# Mutating a nanobody against a DUF6916 family protein

The surface covered by this nanobody was a patch of strands and neighbouring loops on a DUF6916 family protein from Oceanospirillales. It combined charged and polar side chains with the nonpolar rings of prolines. All structures and effects described here came from computation, and none was measured in an experiment.

Target sequence: MDNLDKNLFTEIINQAVSVDLPDGSGAAELVITEVESCSLNGDEWESFCVCLQGEDNCHLPQGTYQVSHAIFGTQDIFLSPKSPTDYEIIINRKKA

Starting nanobody sequence: EVQLVESGGGLVQAGGSLRLSCVASGITIGGFARAWYRQPPGNERDWVATITHIRTYYADSVKGRFTVSRDNAKNTLYLQMNSLEPEDTATYYCWDFFHQIWGQGTLVTVSS

The two are predicted to dock like this:
Amino acid sequence: MDNLDKNLFTEIINQAVSVDLPDGSGAAELVITEVESCSLNGDEWESFCVCLQGEDNCHLPQGTYQVSHAIFGTQDIFLSPKSPTDYEIIINRKKA
Amino acid sequence: EVQLVESGGGLVQAGGSLRLSCVASGITIGGFARAWYRQPPGNERDWVATITHIRTYYADSVKGRFTVSRDNAKNTLYLQMNSLEPEDTATYYCWDFFHQIWGQGTLVTVSS
């Protein structure tokens, strides 16, 4: 969790992450397109948004998925659709 | 028993405004991504706007004119539509990305 920082995701912009499909039929590939800072109320926490784009036929429901990339291995990550083919991941972490 | 029910559609003159509502029952609306889509007569459903946990997103054709919001206490999603144009004429649908359900739709007609 702590190794999923903003700089890590920024380094892999334009690269694909693999998202395991929950029915076991394979994996979808989502390309990281943007990393943006978010501010939430709270003195000790920050958040950032990772934006991802899938293919035109990629319609993943909102939920938690096993997401893989060489830089962070496999992690359980909550994906929220933001449009028909695009997704966001919100990471909340304690400020250093 | 999970349902989304849209309301607020009607006939409005170009340049006018409408606010659509989508009331959810059997689910809580606050933690789940919800969207508005629209289906113009004789065309496919097009995405309009999404509200996620803390962010909103809009199709380019409605950006600056439409605003999506929600009221968690009323379990209701809203679409405020300003500066309406005849090309906004469509049946508007609420969509739940988590439960993958549609509402019944509410018709908006924008006259010139």

Residues are numbered sequentially along each chain, without an antibody numbering scheme. At the start, the binder's CDR2 loop lay against target E36, L40, C49, K82 and E88. Its CDR3 met target P61, Q62 and P81, while CDR1 also reached Q62. Framework residues Y37 and W47 rested on target P84, with W47 touching S83 as well. Each variant was made from the best design so far and compared with it, and all mutations were in the binder.

## G31→L

G31, in CDR1, only grazed target Q62. Replacing it with leucine was predicted to boost binding, and the mutation was carried forward. L31 made no more contact than the glycine had, and binder Y37 lost its packing on target P84, so the contacts did not explain the gain. Leucine restricts the backbone more than glycine does and may have steadied the loop.

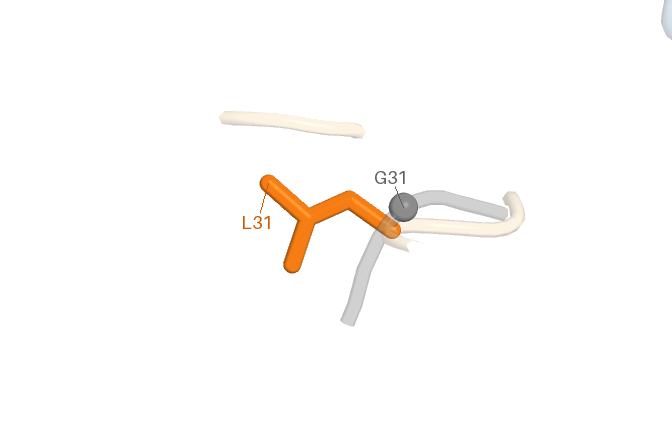
G31→L, with no target residue near enough to draw; close-ups show the old side chain in gray, the new one in orange and target residues in blue. Throughout, dashed lines are the polar contacts of just the one model drawn; the description keeps to bonds found in a majority of the models.

## A33→Y, F97→N and Q100→S

A33 in CDR1 and F97 in CDR3 hydrogen-bonded to target Q62 through their backbones. F97 also lay against target P81, and Q100 against P61. Together, the three mutations were predicted to diminish binding sharply, and the variant could not be placed reliably on the target. Crowding by tyrosine or weaker packing on the prolines might have been responsible, but their effects could not be separated.

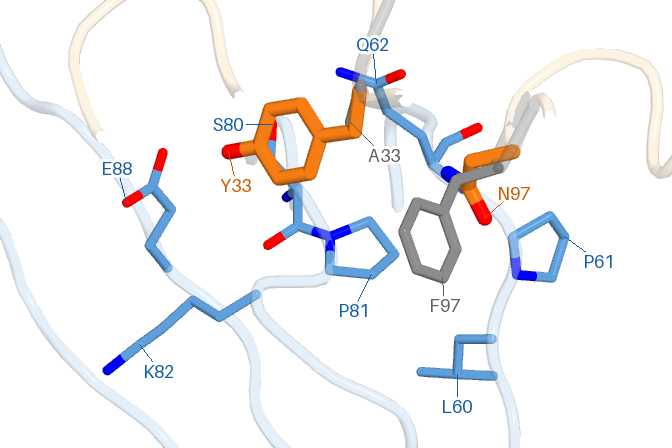
A33→Y and F97→N laid onto the earlier pose, near target P61, Q62, P81 and K82.

## T52→N

T52, in CDR2, packed against target E88 and hydrogen-bonded to it. Asparagine here was predicted to diminish binding greatly, leaving no dependable model of the complex. It can also donate hydrogen bonds, but it is longer and lacks threonine's branch next to the backbone, which may have fitted poorly among the neighbours it had in this design.

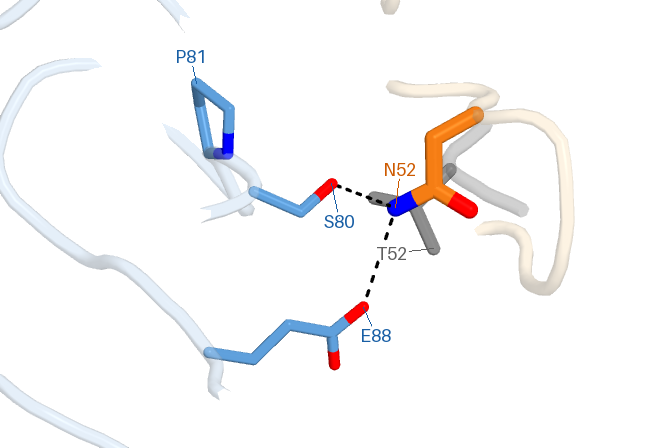
T52→N beside target S80, P81 and E88.

## Y57→S

The ring of Y57, also in CDR2, lay against target K82 and E88, and the residue hydrogen-bonded to E88. A large drop in predicted binding followed the change to serine, and the binder's position became uncertain. Serine kept a hydroxyl but not tyrosine's reach, so it probably left a gap that nothing in this design made up for.

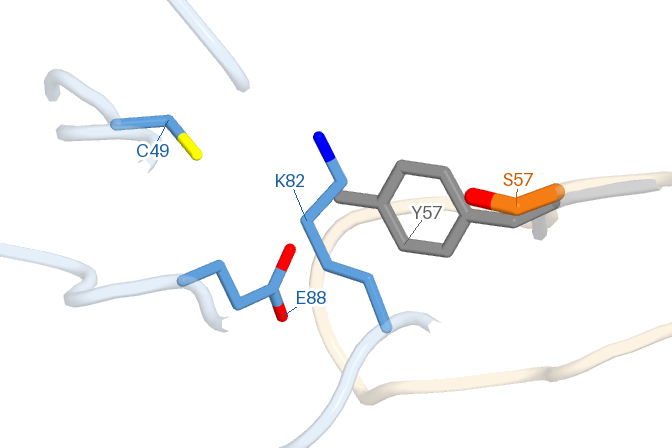
Y57→S laid onto the earlier pose, with target C49, K82 and E88.

## T28→S, T52→L and F97→N

T28, in CDR1, had no lasting contact with the target, whereas T52 bonded to target E88 and F97 met Q62 and P81. This combination was predicted to diminish binding severely and gave no trustworthy pose. A leucine side chain cannot hydrogen-bond to glutamate, and asparagine offers proline little nonpolar surface, so either could have contributed.

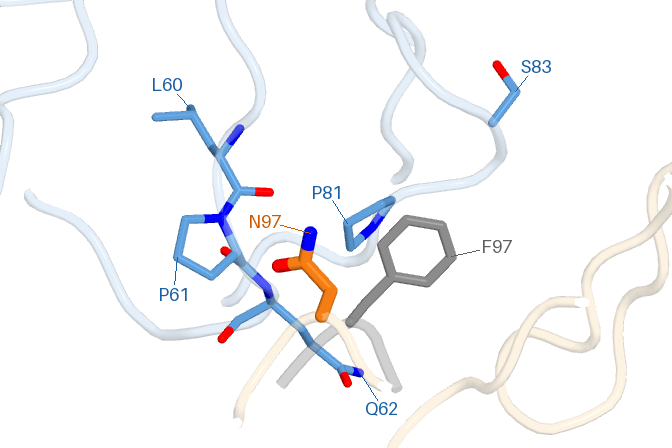
F97→N laid onto the earlier pose, near target P61, Q62, P81 and S83.

## Y57→F

This mutation kept the ring that touched target K82 and E88 and removed only its hydroxyl. It was predicted to diminish binding by a wide margin, with no well-defined complex. While position 57 held an aromatic ring, it apparently needed a polar tip to sit beside the charge of E88.

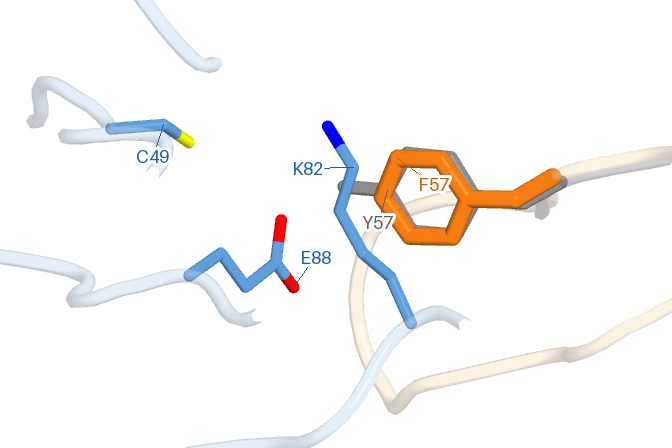
Y57→F with target C49, K82 and E88.

## F98→L

F98, in CDR3, rested against target Q62. With leucine in its place, predicted binding diminished steeply and no convincing pose emerged. A flat aromatic face may cover the glutamine better than a smaller, branched side chain can.

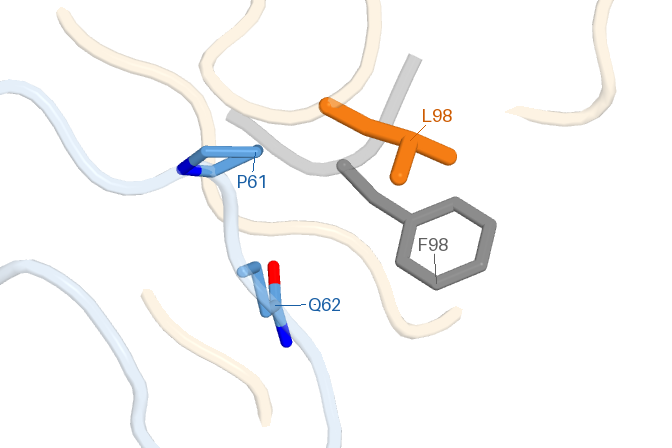
F98→L next to target P61 and Q62.

## R34→F, T52→N and Y57→S

R34, in CDR1, made no persistent contact with the target, while T52 and Y57 each packed on and hydrogen-bonded to target E88. The set was predicted to boost binding, and all three mutations joined L31 in the best design so far.

N52 hydrogen-bonded to target E88 and the backbone of P81, and S57 touched K82. Binder H53 now packed on target F78, and I54 on E88. Binder R55 left target C49 and came near the like charge of K82. F34 stayed out of steady contact.

T52→N and Y57→S had each been very costly alone, so their effects depended on context. Removing the tyrosine may have let CDR2 settle around the asparagine, or F34 may have altered the support beneath the loops. No single mutation could be given the credit.

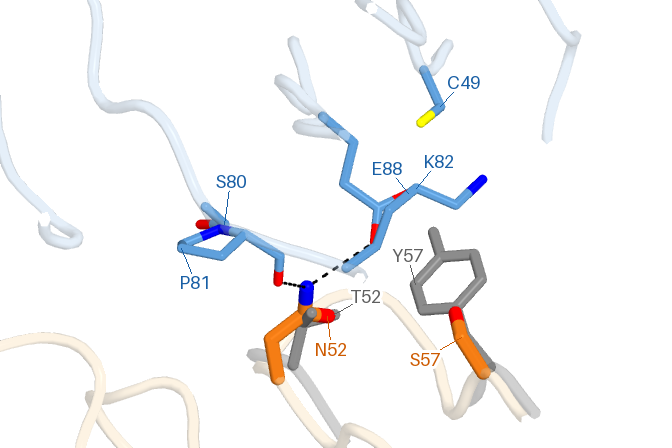
T52→N and Y57→S among target C49, S80, P81, K82 and E88.

## S57→R

The newly introduced S57 lay against target K82. Arginine at this position was predicted to diminish binding strongly. R57 still touched K82 but brought a positive charge close to it, and repulsion was the likely cost. Binder H53 also lost target F78. New contacts from binder F32 to Q62 and from N52 to S80 did not compensate, nor did the easing of R55's approach to K82.

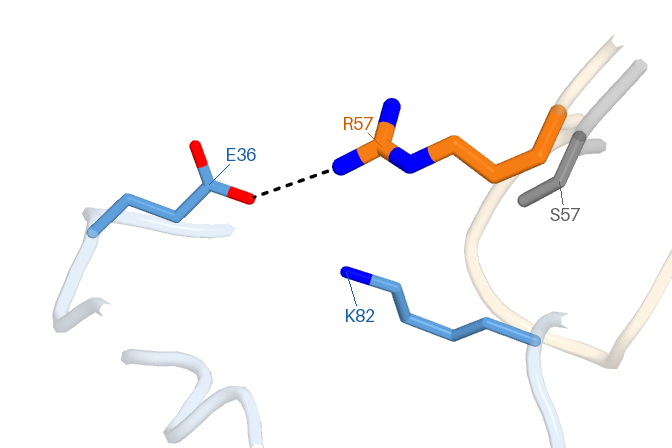
S57→R with target E36 and K82.

## N52→G

N52 linked the backbone of target P81 to E88 through hydrogen bonds. Glycine was predicted to diminish binding and made no steady contact. Binder H53 lost its packing on target F78, and I54 and R55 lost theirs on E88, although R55 regained C49. The asparagine therefore seemed to position its neighbours as well as making bonds of its own.

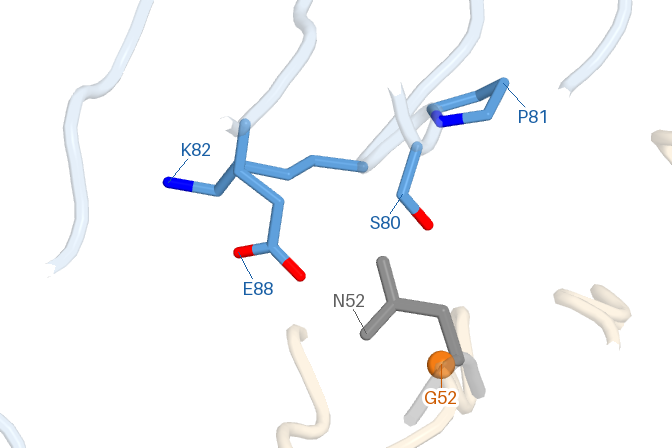
N52→G near target S80, P81, K82 and E88.

## I54→Y

I54, in CDR2, sat against target E88 and I90. Predicted binding diminished when it became tyrosine. Y54 kept only the I90 contact, while binder H53 came away from target F78 and S57 from K82. The larger ring probably nudged the loop off a surface that suited compact isoleucine.

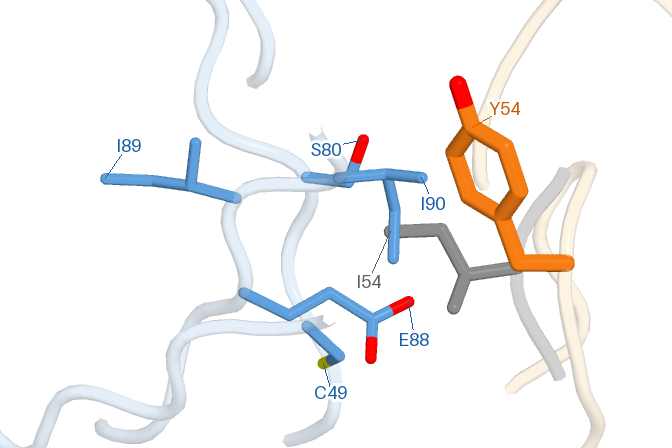
I54→Y beside target C49, S80, E88 and I90.

## N52→D

Aspartate kept the shape of N52, the partner of target P81 and E88, while exchanging its amide for a carboxylate. The prediction was for greatly diminished binding, with no reliable placement of the binder. Charged aspartate cannot donate a side-chain hydrogen bond, and it would probably have been repelled by E88.

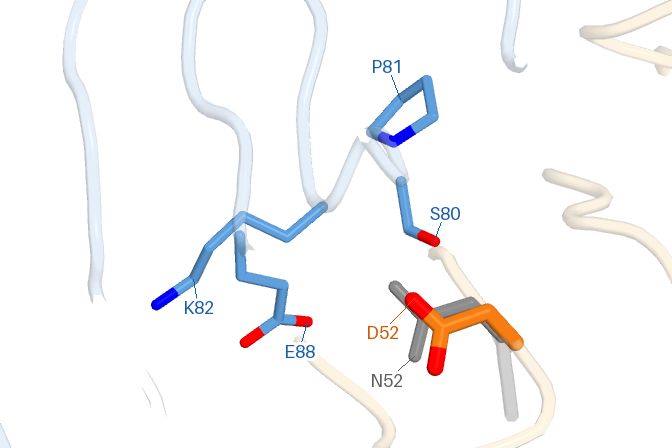
N52→D laid onto the earlier pose, with target S80, P81, K82 and E88.

## F97→L

F97 packed on target P81 and formed a backbone-to-backbone hydrogen bond with Q62. Leucine was predicted to diminish binding heavily, and the complex could not be modelled with confidence. Since leucine offers the same backbone groups, the loss pointed to the ring. Aromatic faces pack well on proline, which also fitted the poor showing of both variants containing N97.

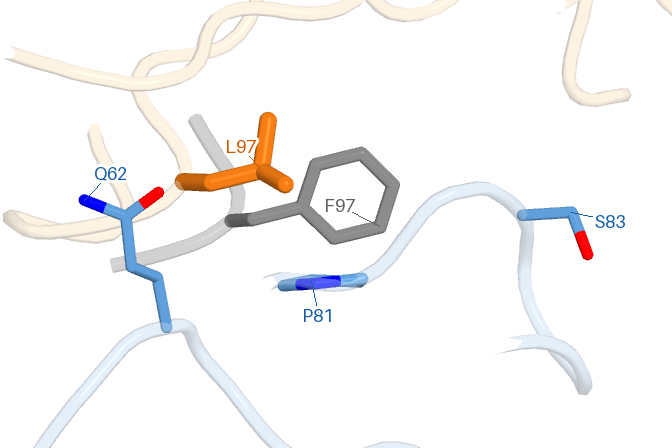
F97→L near target Q62, P81 and S83.

## F98→L with F34, N52 and S57 present

F98 still rested on target Q62 in the best design so far. Leucine was again predicted to diminish binding, though less severely than before. This time the complex retained a pose, with L98 touching Q62. Both results suggested that the aromatic ring made the better version of this contact.

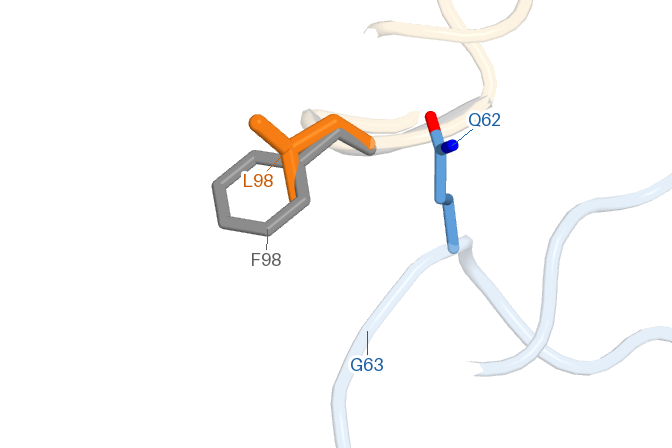
F98→L with target Q62 and G63.

## F32→L

F32, in CDR1, just brushed target Q62. Here leucine was predicted to boost binding, and it was kept. L32 touched Q62 just as lightly and nothing else at the interface changed, leaving the gain unexplained by contacts.

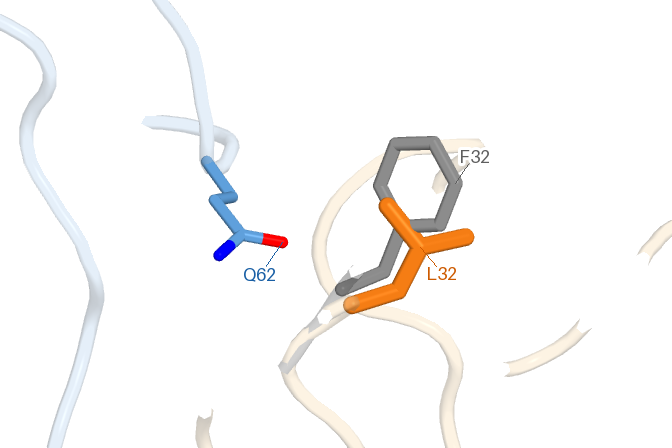
F32→L next to target Q62.

## R55→Q

R55, in CDR2, formed salt bridges with target E36 and E88, packed on E88 and lay close to the positive K82. Neutral glutamine was predicted to diminish binding substantially. Q55 made only a hydrogen bond to E88. Binder S57 gained a hydrogen bond to the backbone of target K82, and N52 lost its packing on S80. Attraction to the glutamates had evidently outweighed any repulsion from the lysine.

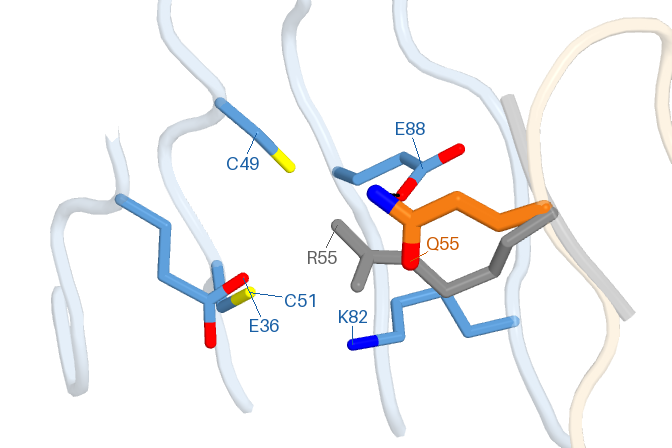
R55→Q among target E36, C49, K82 and E88.

## T50→D

T50, at the start of CDR2, packed on target K82 and hydrogen-bonded to its backbone. Aspartate was predicted to diminish binding drastically and yielded no credible pose. An acid might seem a natural partner for lysine, but the existing bond involved the backbone rather than the charged tip. Aspartate probably could not replace the threonine hydroxyl in that close fit.

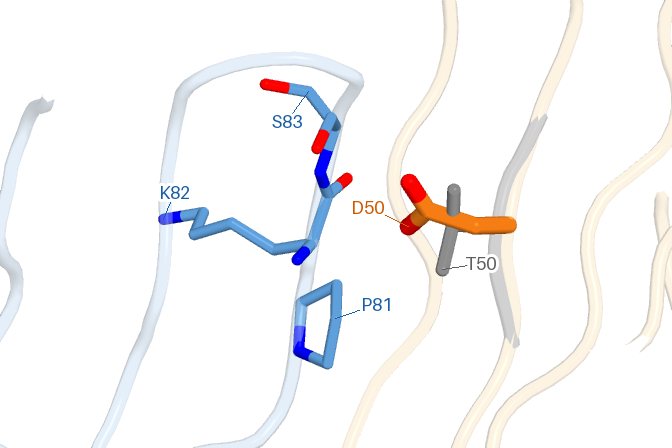
T50→D laid onto the earlier pose, with target P81, K82 and S83.

## A33→Y, I54→Y and R55→N

A33 bonded through its backbone to target Q62, I54 touched E88 and I90, and R55 paired with E36 and E88. Changing all three was predicted to diminish binding markedly, and the pose was left unresolved. Tyrosine at 54 and loss of the charge at 55 had each been unfavorable alone, so the role of Y33 remained unclear.

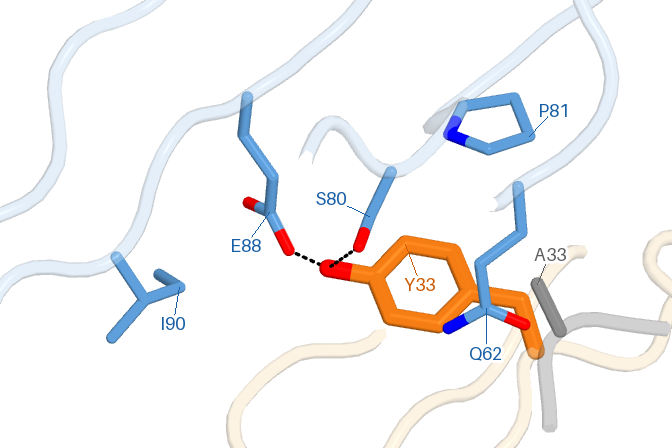
A33→Y near target Q62, S80, P81, E88 and I90.

## The resulting design

The overall best design carried G31→L, F32→L, R34→F, T52→N and Y57→S. It was predicted to bind far better than the starting nanobody, although its modelled interface was only moderately certain.

Final nanobody sequence: EVQLVESGGGLVQAGGSLRLSCVASGITIGLLAFAWYRQPPGNERDWVATINHIRTSYADSVKGRFTVSRDNAKNTLYLQMNSLEPEDTATYYCWDFFHQIWGQGTLVTVSS

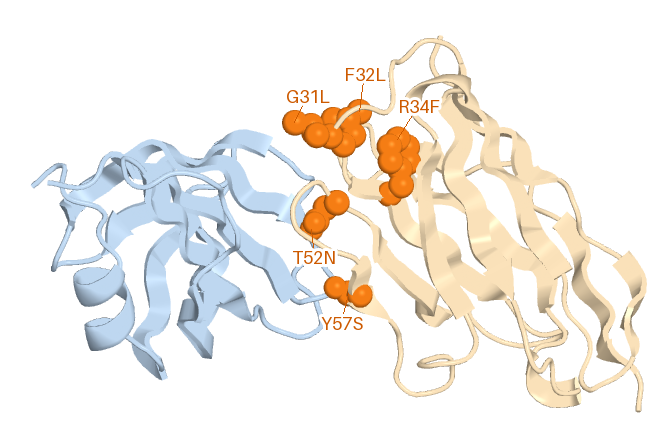
The whole final complex, with the target in pale blue, the binder in pale orange and the side chains that differ from the start as orange spheres.

## What the target wanted from a binder

Around target E36, P81, K82 and E88, the predictions favored a CDR2 with well-placed hydrogen-bond donors and one well-placed positive charge. Binder T50 met the backbone of K82, neutral N52 bridged P81 and E88, and R55 paired with the glutamates. Compact I54 suited target I90, and H53 covered F78. N52 and S57 were favored only as a set with F34.

At target P81 and Q62, the predictions favored aromatic rings at binder positions 97 and 98. The backbones of A33 and F97 bonded to Q62, Q100 touched P61, and framework W47 covered S83 and P84, though A33 and Q100 were never changed alone and W47 was untested. Leucine was preferred at binder positions 31 and 32 despite making little contact.

The changes to avoid, according to the predictions, were acids at binder positions 50 and 52, glycine at 52, a bulky ring at 54, loss of the charge at 55, a positive charge at 57 beside target K82, and loss of either CDR3 phenylalanine.